Designing a minibinder for RecO

The target is RecO, a DNA repair protein from Saganbacteria; the sequence used may cover just one domain of it. The site is mostly helical, with an aromatic and aliphatic surface bordered by charged side chains and a few strand and loop residues.

Target sequence: MALYKTKGIVLKTRPFEETAKIVTFFTKDFGKINAIAKGAKRPNSKFGGRLEPLTLLDLSVAKGRNLDILSQSETIQNYQEVRNSHDKLMLAFYFVKIILKASDEYQPNPNLFKLLFYSLEKLRLSENIGGLDTYFEVNFLRVEGLFRPQVQPDILIGEHLGEDIRLWKR

Starting binder, 79 residues: MDKEIEELLESVENEKLKKMFKEMVKLVEENKDNPKKALKILDKYVDYAFDNIDDDESFDKFRKIMQILEKIIKEEMEQ

Folding the sequences together gives this model.
Amino acid sequence: MALYKTKGIVLKTRPFEETAKIVTFFTKDFGKINAIAKGAKRPNSKFGGRLEPLTLLDLSVAKGRNLDILSQSETIQNYQEVRNSHDKLMLAFYFVKIILKASDEYQPNPNLFKLLFYSLEKLRLSENIGGLDTYFEVNFLRVEGLFRPQVQPDILIGEHLGEDIRLWKR
Amino acid sequence: MDKEIEELLESVENEKLKKMFKEMVKLVEENKDNPKKALKILDKYVDYAFDNIDDDESFDKFRKIMQILEKIIKEEMEQ
């Protein structure tokens, strides 16, 4: 079974069977992927509690026939500063939700990965997060080739996704 | 200067990026007594990195340098 390695940010997780999780990563080299983390819910799991949304990891993944299997992970950044601030966490969730809805599975988009990573870094470092929603929105539209200067960025993204995303910022 | 930062900087092969990383480190260290300003400096260099770093090795080195600099700034804030 072939292994591939990449950096990935956890976008979401859900329980799977008795002891596993299905983890959705946005990855640097392979786009959005889903992988089974076997035994992730066990107390002695080799993954520990490190597979939470908003965690940056080095990943080793085994390519599966139907669903990939997470082989190894090493935490790079857990974004504790973001988690400790309600406003920062809400904005990080907003970025993640846009990526979740905008990304196709297994479609590499390294510039979008870089945008998410650097936007989370700006969020982590900022004392005042005003304008960071617009920073992400404008650069998302540029990366995706959708930017138009005469239209509000959140409206353009909403048209692209088919949803009113302004409600996601609350 | 932090030894790990020195090793990371010396290992950067792209001379333009090495110069940029060194400038970032210098400016942050000169301003570590003013954490608000030091964080604004890091924020500006995140913008530069987004536009200019295209290879995995430089990306990883930038990320590691950023983490160390932020730790230094936080330690100064706690004093």

The binder's third and fourth helices face the target around its Phe117, Tyr118 and Leu125. Nothing here is measured: all structures and effects come from a predictive model. Each mutant is built on, and compared with, the best design so far, called the reference. Substitutions are always in the binder.

1. What does D43N/F50Y do to the starting design?
Prediction: Predicted affinity increases, and this mutant becomes the reference. In helix 3, Asp43 forms a salt bridge with the target's Lys122, whereas Asn43 rests on Leu125 and hydrogen bonds to Ser126. Tyr50 keeps the hold of Phe50 on the target's Lys114, Leu115, Tyr118 and Asn139, adding a hydroxyl that may suit this partly polar patch. Either substitution could account for the gain.

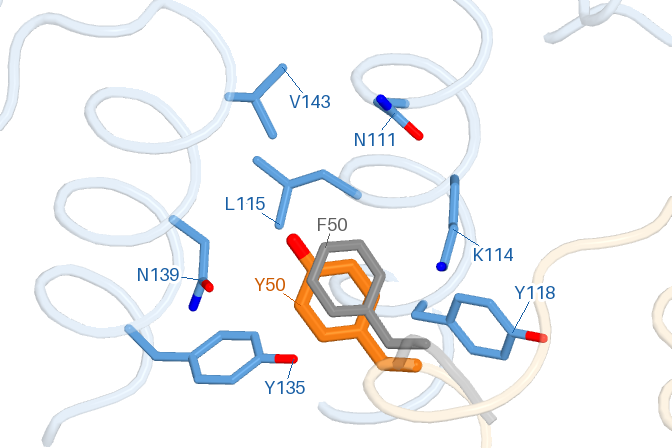
F50Y with the target's Lys114, Leu115, Tyr118, Tyr135 and Asn139; the old side chain is gray, the new one orange and target residues blue. Here and below, any dashes link polar atoms that lie close in one sampled model; the discussion ignores those that don't recur across predictions.

2. How does F59L/R63K fare in helix 4?
Prediction: It is strongly disfavored by the calculation. In the reference, Phe59 lies against the target's Lys28, Phe117 and Tyr118, and Arg63 against Ile76 and Phe117. The mutant cannot be placed reliably on the target, so its contacts are unknown. Shrinking both side chains while keeping a positive charge near the target's Lys7 may be too costly.

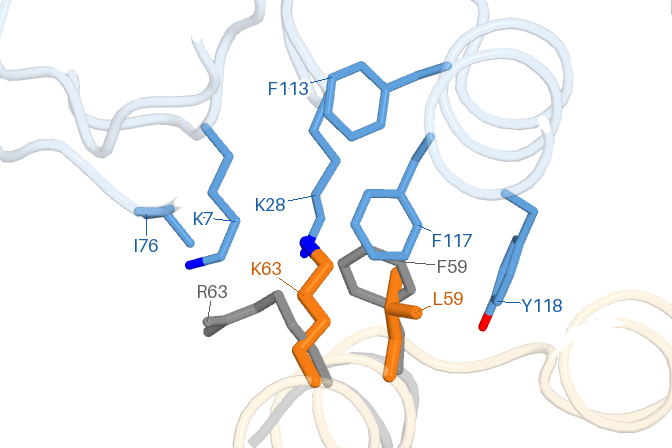
F59L/R63K with the target's Lys7, Lys28, Ile76, Phe117 and Tyr118.

3. What about R63I alone?
Prediction: This mutant comes out far ahead in the prediction and is the new reference. Arg63 puts a positive charge beside the target's Lys7; Ile63 instead packs against that lysine and Phe117, giving up Ile76. Removing the repulsion while keeping a nonpolar contact probably explains the gain. The binder's Tyr50 and Phe59 also reach the target's Tyr135 and Phe113, respectively, though its Lys74 loses a salt bridge to Glu81.

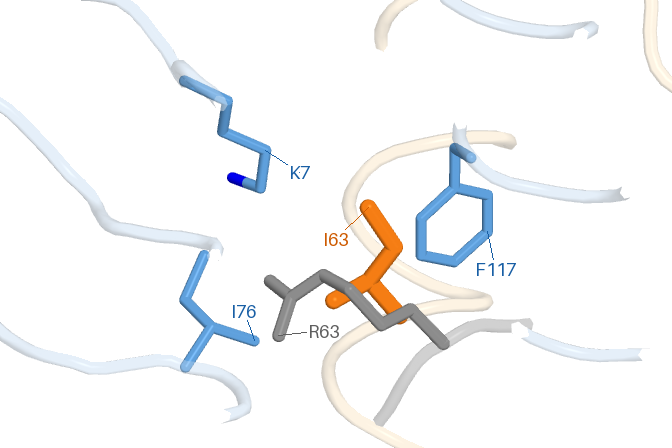
R63I with the target's Lys7, Ile76 and Phe117.

4. What is the effect of Y50A/M66H?
Prediction: Predicted affinity decreases sharply. Tyr50 spans the target's Leu115, Tyr118, Tyr135 and Asn139, while Ala50 reaches only Tyr118. In helix 4, histidine, like methionine, merely grazes the target's Glu121, Arg124 and Leu125. The lost ring is the likelier cause, although the two substitutions are not separated.

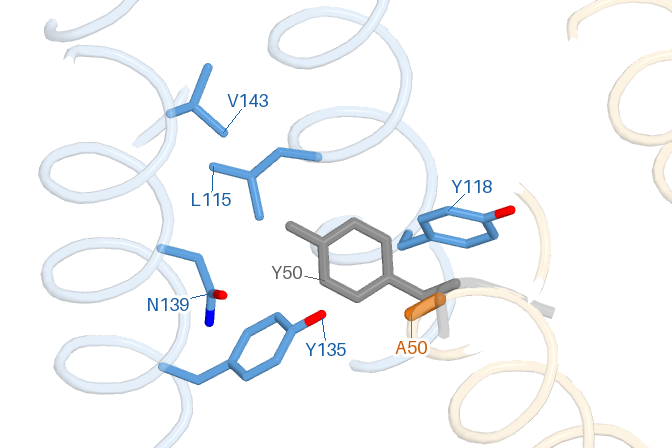
Y50A with the target's Leu115, Tyr118, Tyr135 and Asn139.

5. How does L39F/F59Y compare?
Prediction: The pair is computed to be very unfavorable. Phe39, in helix 3, meets the target's Leu125 just as leucine does. Tyr59 keeps the target's Lys28, Phe117 and Tyr118 but exchanges Phe113 and Lys114 for Lys7. The hydroxyl may displace the ring, though the added bulk at position 39 could also matter.

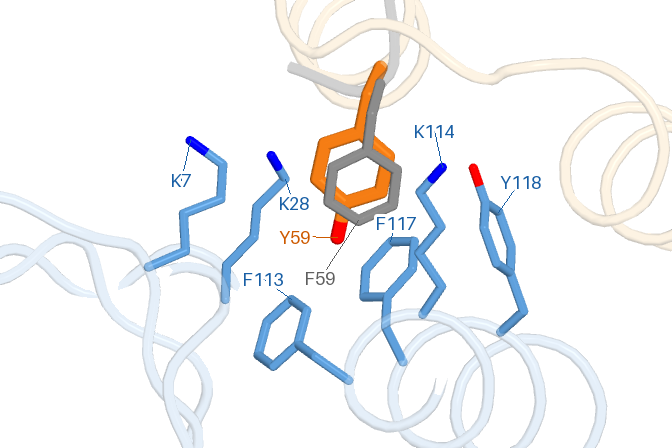
F59Y with the target's Lys7, Lys28, Phe113, Lys114, Phe117 and Tyr118.

6. What happens with K44I?
Prediction: The calculation is essentially indifferent, and the reference stays. Neither lysine nor isoleucine at this helix 3 position makes lasting contact with the target, which is presumably why the charge can be spared.

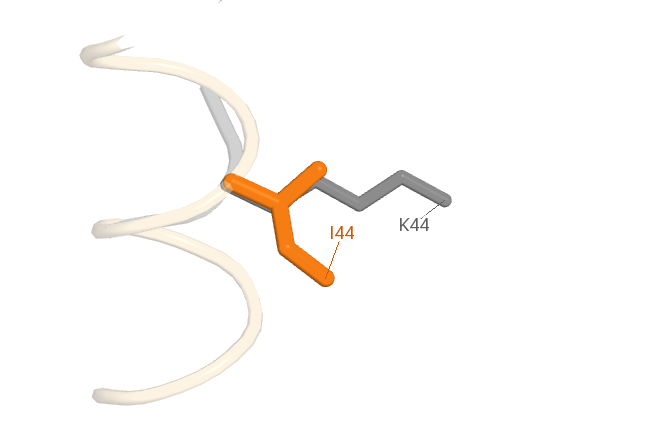
K44I, with no target residue near enough to draw.

7. What does K36R/L42D/D47N/F59Y do?
Prediction: It falls far behind in the prediction, and no dependable binding arrangement emerges. In the reference, Lys36 and Asp47 form salt bridges with the target's Glu127 and Lys122, Leu42 brushes Leu125, and Phe59 sits against Phe117 and its neighbors. A charge in place of nonpolar Leu42 might unsettle helix 3, but any of the four could be responsible.

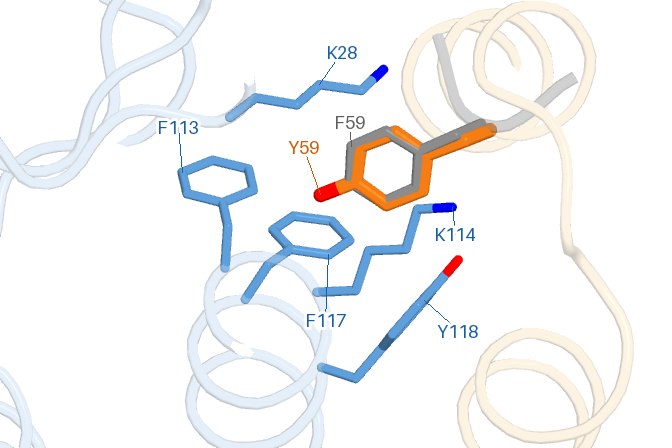
F59Y with the target's Lys28, Phe113, Lys114, Phe117 and Tyr118.

8. How does Q67D fare?
Prediction: The substitution is disfavored by the calculation. From helix 4, Gln67 leans on the target's Ile76 and hydrogen bonds to its backbone; Asp67 makes no persistent contact. Aspartate is shorter and lacks the amide's hydrogen bond donor, which likely explains the loss.

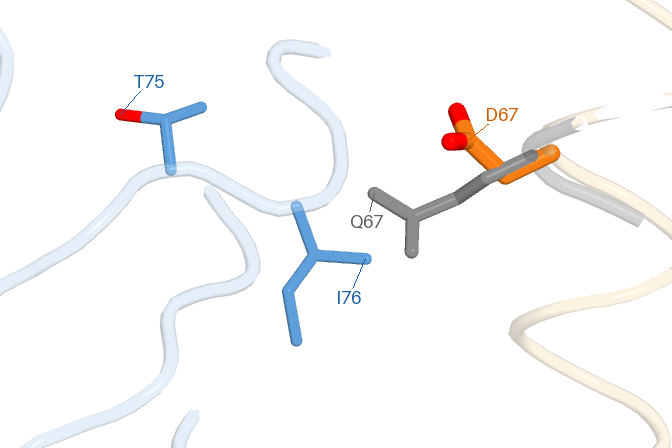
Q67D with the target's Thr75 and Ile76.

9. What comes of E15K/L39I?
Prediction: The pair is computed to be favorable and is carried forward. Position 15, in helix 2, stays clear of the target with either charge, and Ile39 contacts the target's Leu125 as Leu39 does. The binder's Lys36 loses packing on Glu127, and its Asp60 a salt bridge with Lys28, so the contacts do not explain the gain.

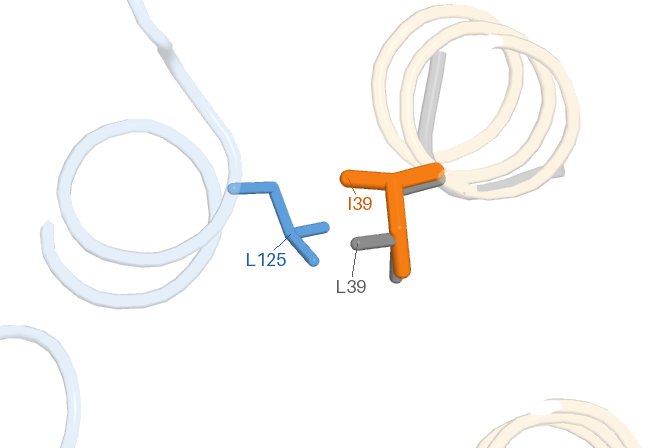
L39I with the target's Leu125.

10. What about I39M/N43T/D56Y/F59W?
Prediction: A large decrease in predicted affinity follows. Met39 and Thr43 only skim the target's Leu125, and the hydrogen bond to Ser126 disappears. In helix 4, Tyr56 lies against the target's Lys28 without the salt bridge of Asp56, while Trp59 trades Lys114 for Lys7. Contacts weaken on both helices, so the larger rings cannot be singled out.

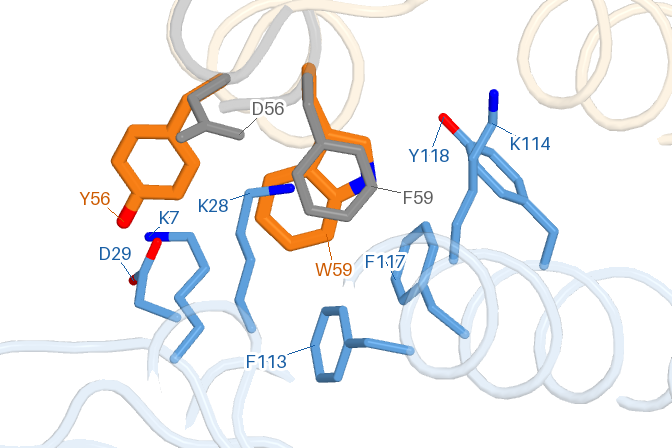
D56Y/F59W with the target's Lys7, Lys28, Asp29, Phe117 and Tyr118.

11. What is the effect of D47N/D56S?
Prediction: The calculation disfavors it heavily. The salt bridges from Asp47 to the target's Lys122 and from Asp56 to its Lys28 both become neutral hydrogen bonds. Relief from the like charge of the target's Asp29, and a new bridge from the binder's Asp60 to Lys28, apparently fail to compensate. This suggests that at least one of the two acids matters.

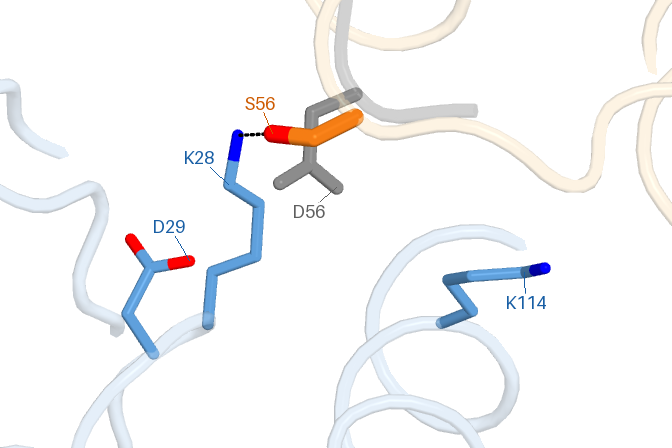
D56S with the target's Lys28, Asp29 and Lys114.

12. How does D2S/M77A compare?
Prediction: Predicted affinity is about unchanged, so the reference is kept. Position 2 is in the opening loop and position 77 near the end of helix 4. Neither engages the target steadily before or after, consistent with the neutral result.

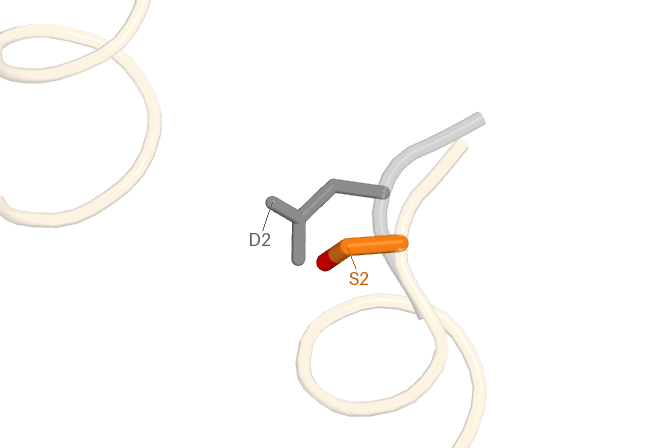
D2S, with no target residue within drawing range.

13. What happens with F59Q?
Prediction: This mutant comes out behind in the prediction. Phe59 contacts the target's Lys28, Phe113, Lys114, Phe117 and Tyr118, whereas Gln59 makes only glancing contact with Lys28, Phe117 and Tyr118. The binder's Tyr50 and Ile53 gain backbone hydrogen bonds with the target's Lys114, but a polar amide seems a poor match for this aromatic surface.

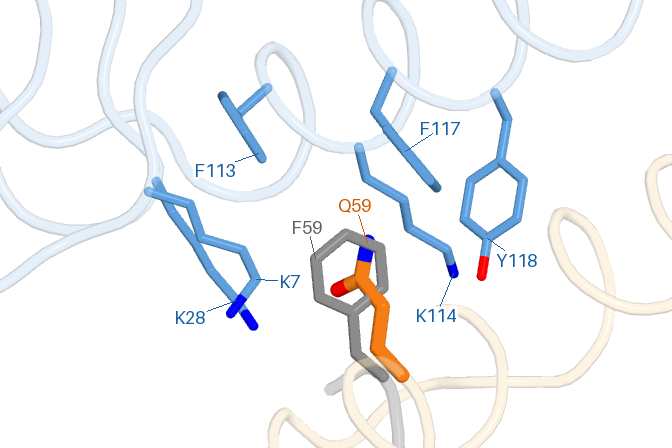
F59Q with the target's Lys28, Phe113, Lys114, Phe117 and Tyr118.

14. What does Y48K do?
Prediction: It is computed to be unfavorable. Neither side chain at this helix 3 position holds a contact with the target, so the interface offers no explanation. Tyr48 may help support the binder's own fold.

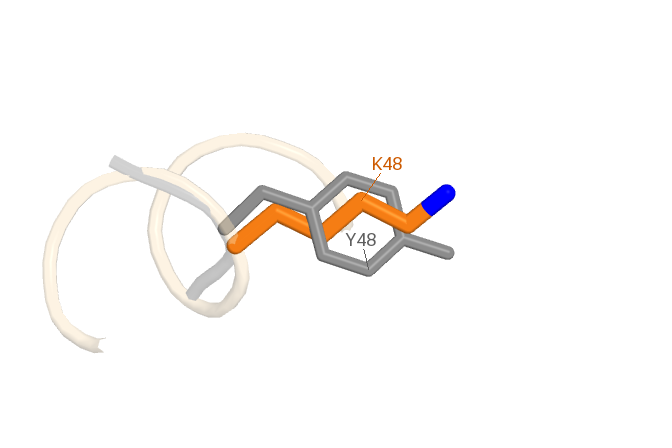
Y48K, with no target residue close enough to show.

15. How does L17N/L42I/E57N/F59L fare?
Prediction: It is favored by the calculation and becomes the reference. Positions 17 (helix 2) and 57 (helix 4) remain off the interface, and Ile42, like leucine, just brushes the target's Leu125. Leu59 covers less than Phe59, keeping only the target's Lys28 and Phe117. Meanwhile the binder's Tyr50 gains Lys114 but loses Tyr135, its Ile53 gains a backbone hydrogen bond with Lys114, and its Glu70 no longer sits near the like-charged Glu121. No single substitution can be credited, but leucine at 59 is tolerated here, unlike in mutant 2, where it accompanies Lys63.

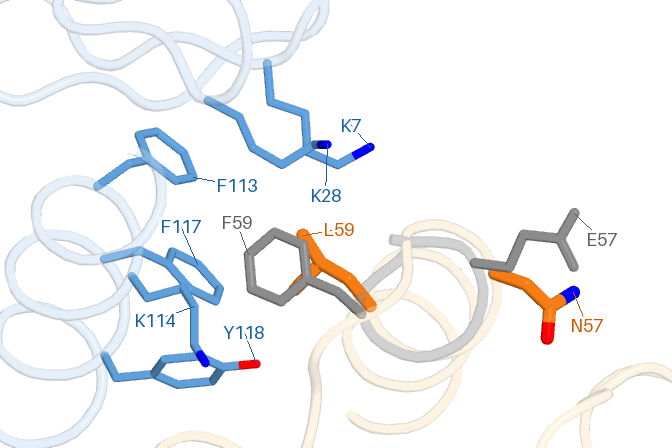
E57N/F59L with the target's Lys28, Phe113, Lys114, Phe117 and Tyr118.

Mutant 15 is the best design overall. It carries E15K/L17N/L39I/L42I/D43N/F50Y/E57N/F59L/R63I, has a confidently modelled interface and comes out far ahead of the start in the prediction.

Final sequence: MDKEIEELLESVENKKNKKMFKEMVKLVEENKDNPKKAIKIINKYVDYAYDNIDDDNSLDKFIKIMQILEKIIKEEMEQ

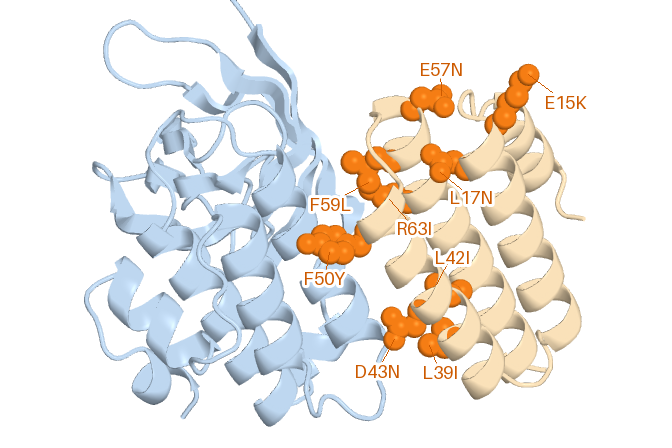
The final complex, with the target pale blue, the binder pale orange and side chains that differ from the start as orange spheres.

What does this target want from a binder? The predictions favor a nonpolar center: isoleucine at binder position 63 against the target's Lys7 and Phe117, phenylalanine or leucine at 59 against Phe117, and an aromatic ring at 50 against Leu115 and Tyr118. The binder's Val46, Ala49 and Phe62 also cover Tyr118, and Ile39 meets Leu125.

Around that center, the favored designs keep Gln67 for the backbone of the target's Ile76, Asn43 for Ser126, and acids at 47 and 56 for Lys122 and Lys28. Further salt bridges run from the binder's Lys36, Asp54, Asp60 and Glu70 to the target's Glu127, Lys114, Lys7 and Arg124, respectively.

The predictions argue against a positive charge at binder position 63, glutamine at 59, aspartate at 67, lysine at 48 and neutralizing both 47 and 56. Alanine at 50 and tyrosine or tryptophan at 59 also look unpromising, though they appear only alongside other substitutions.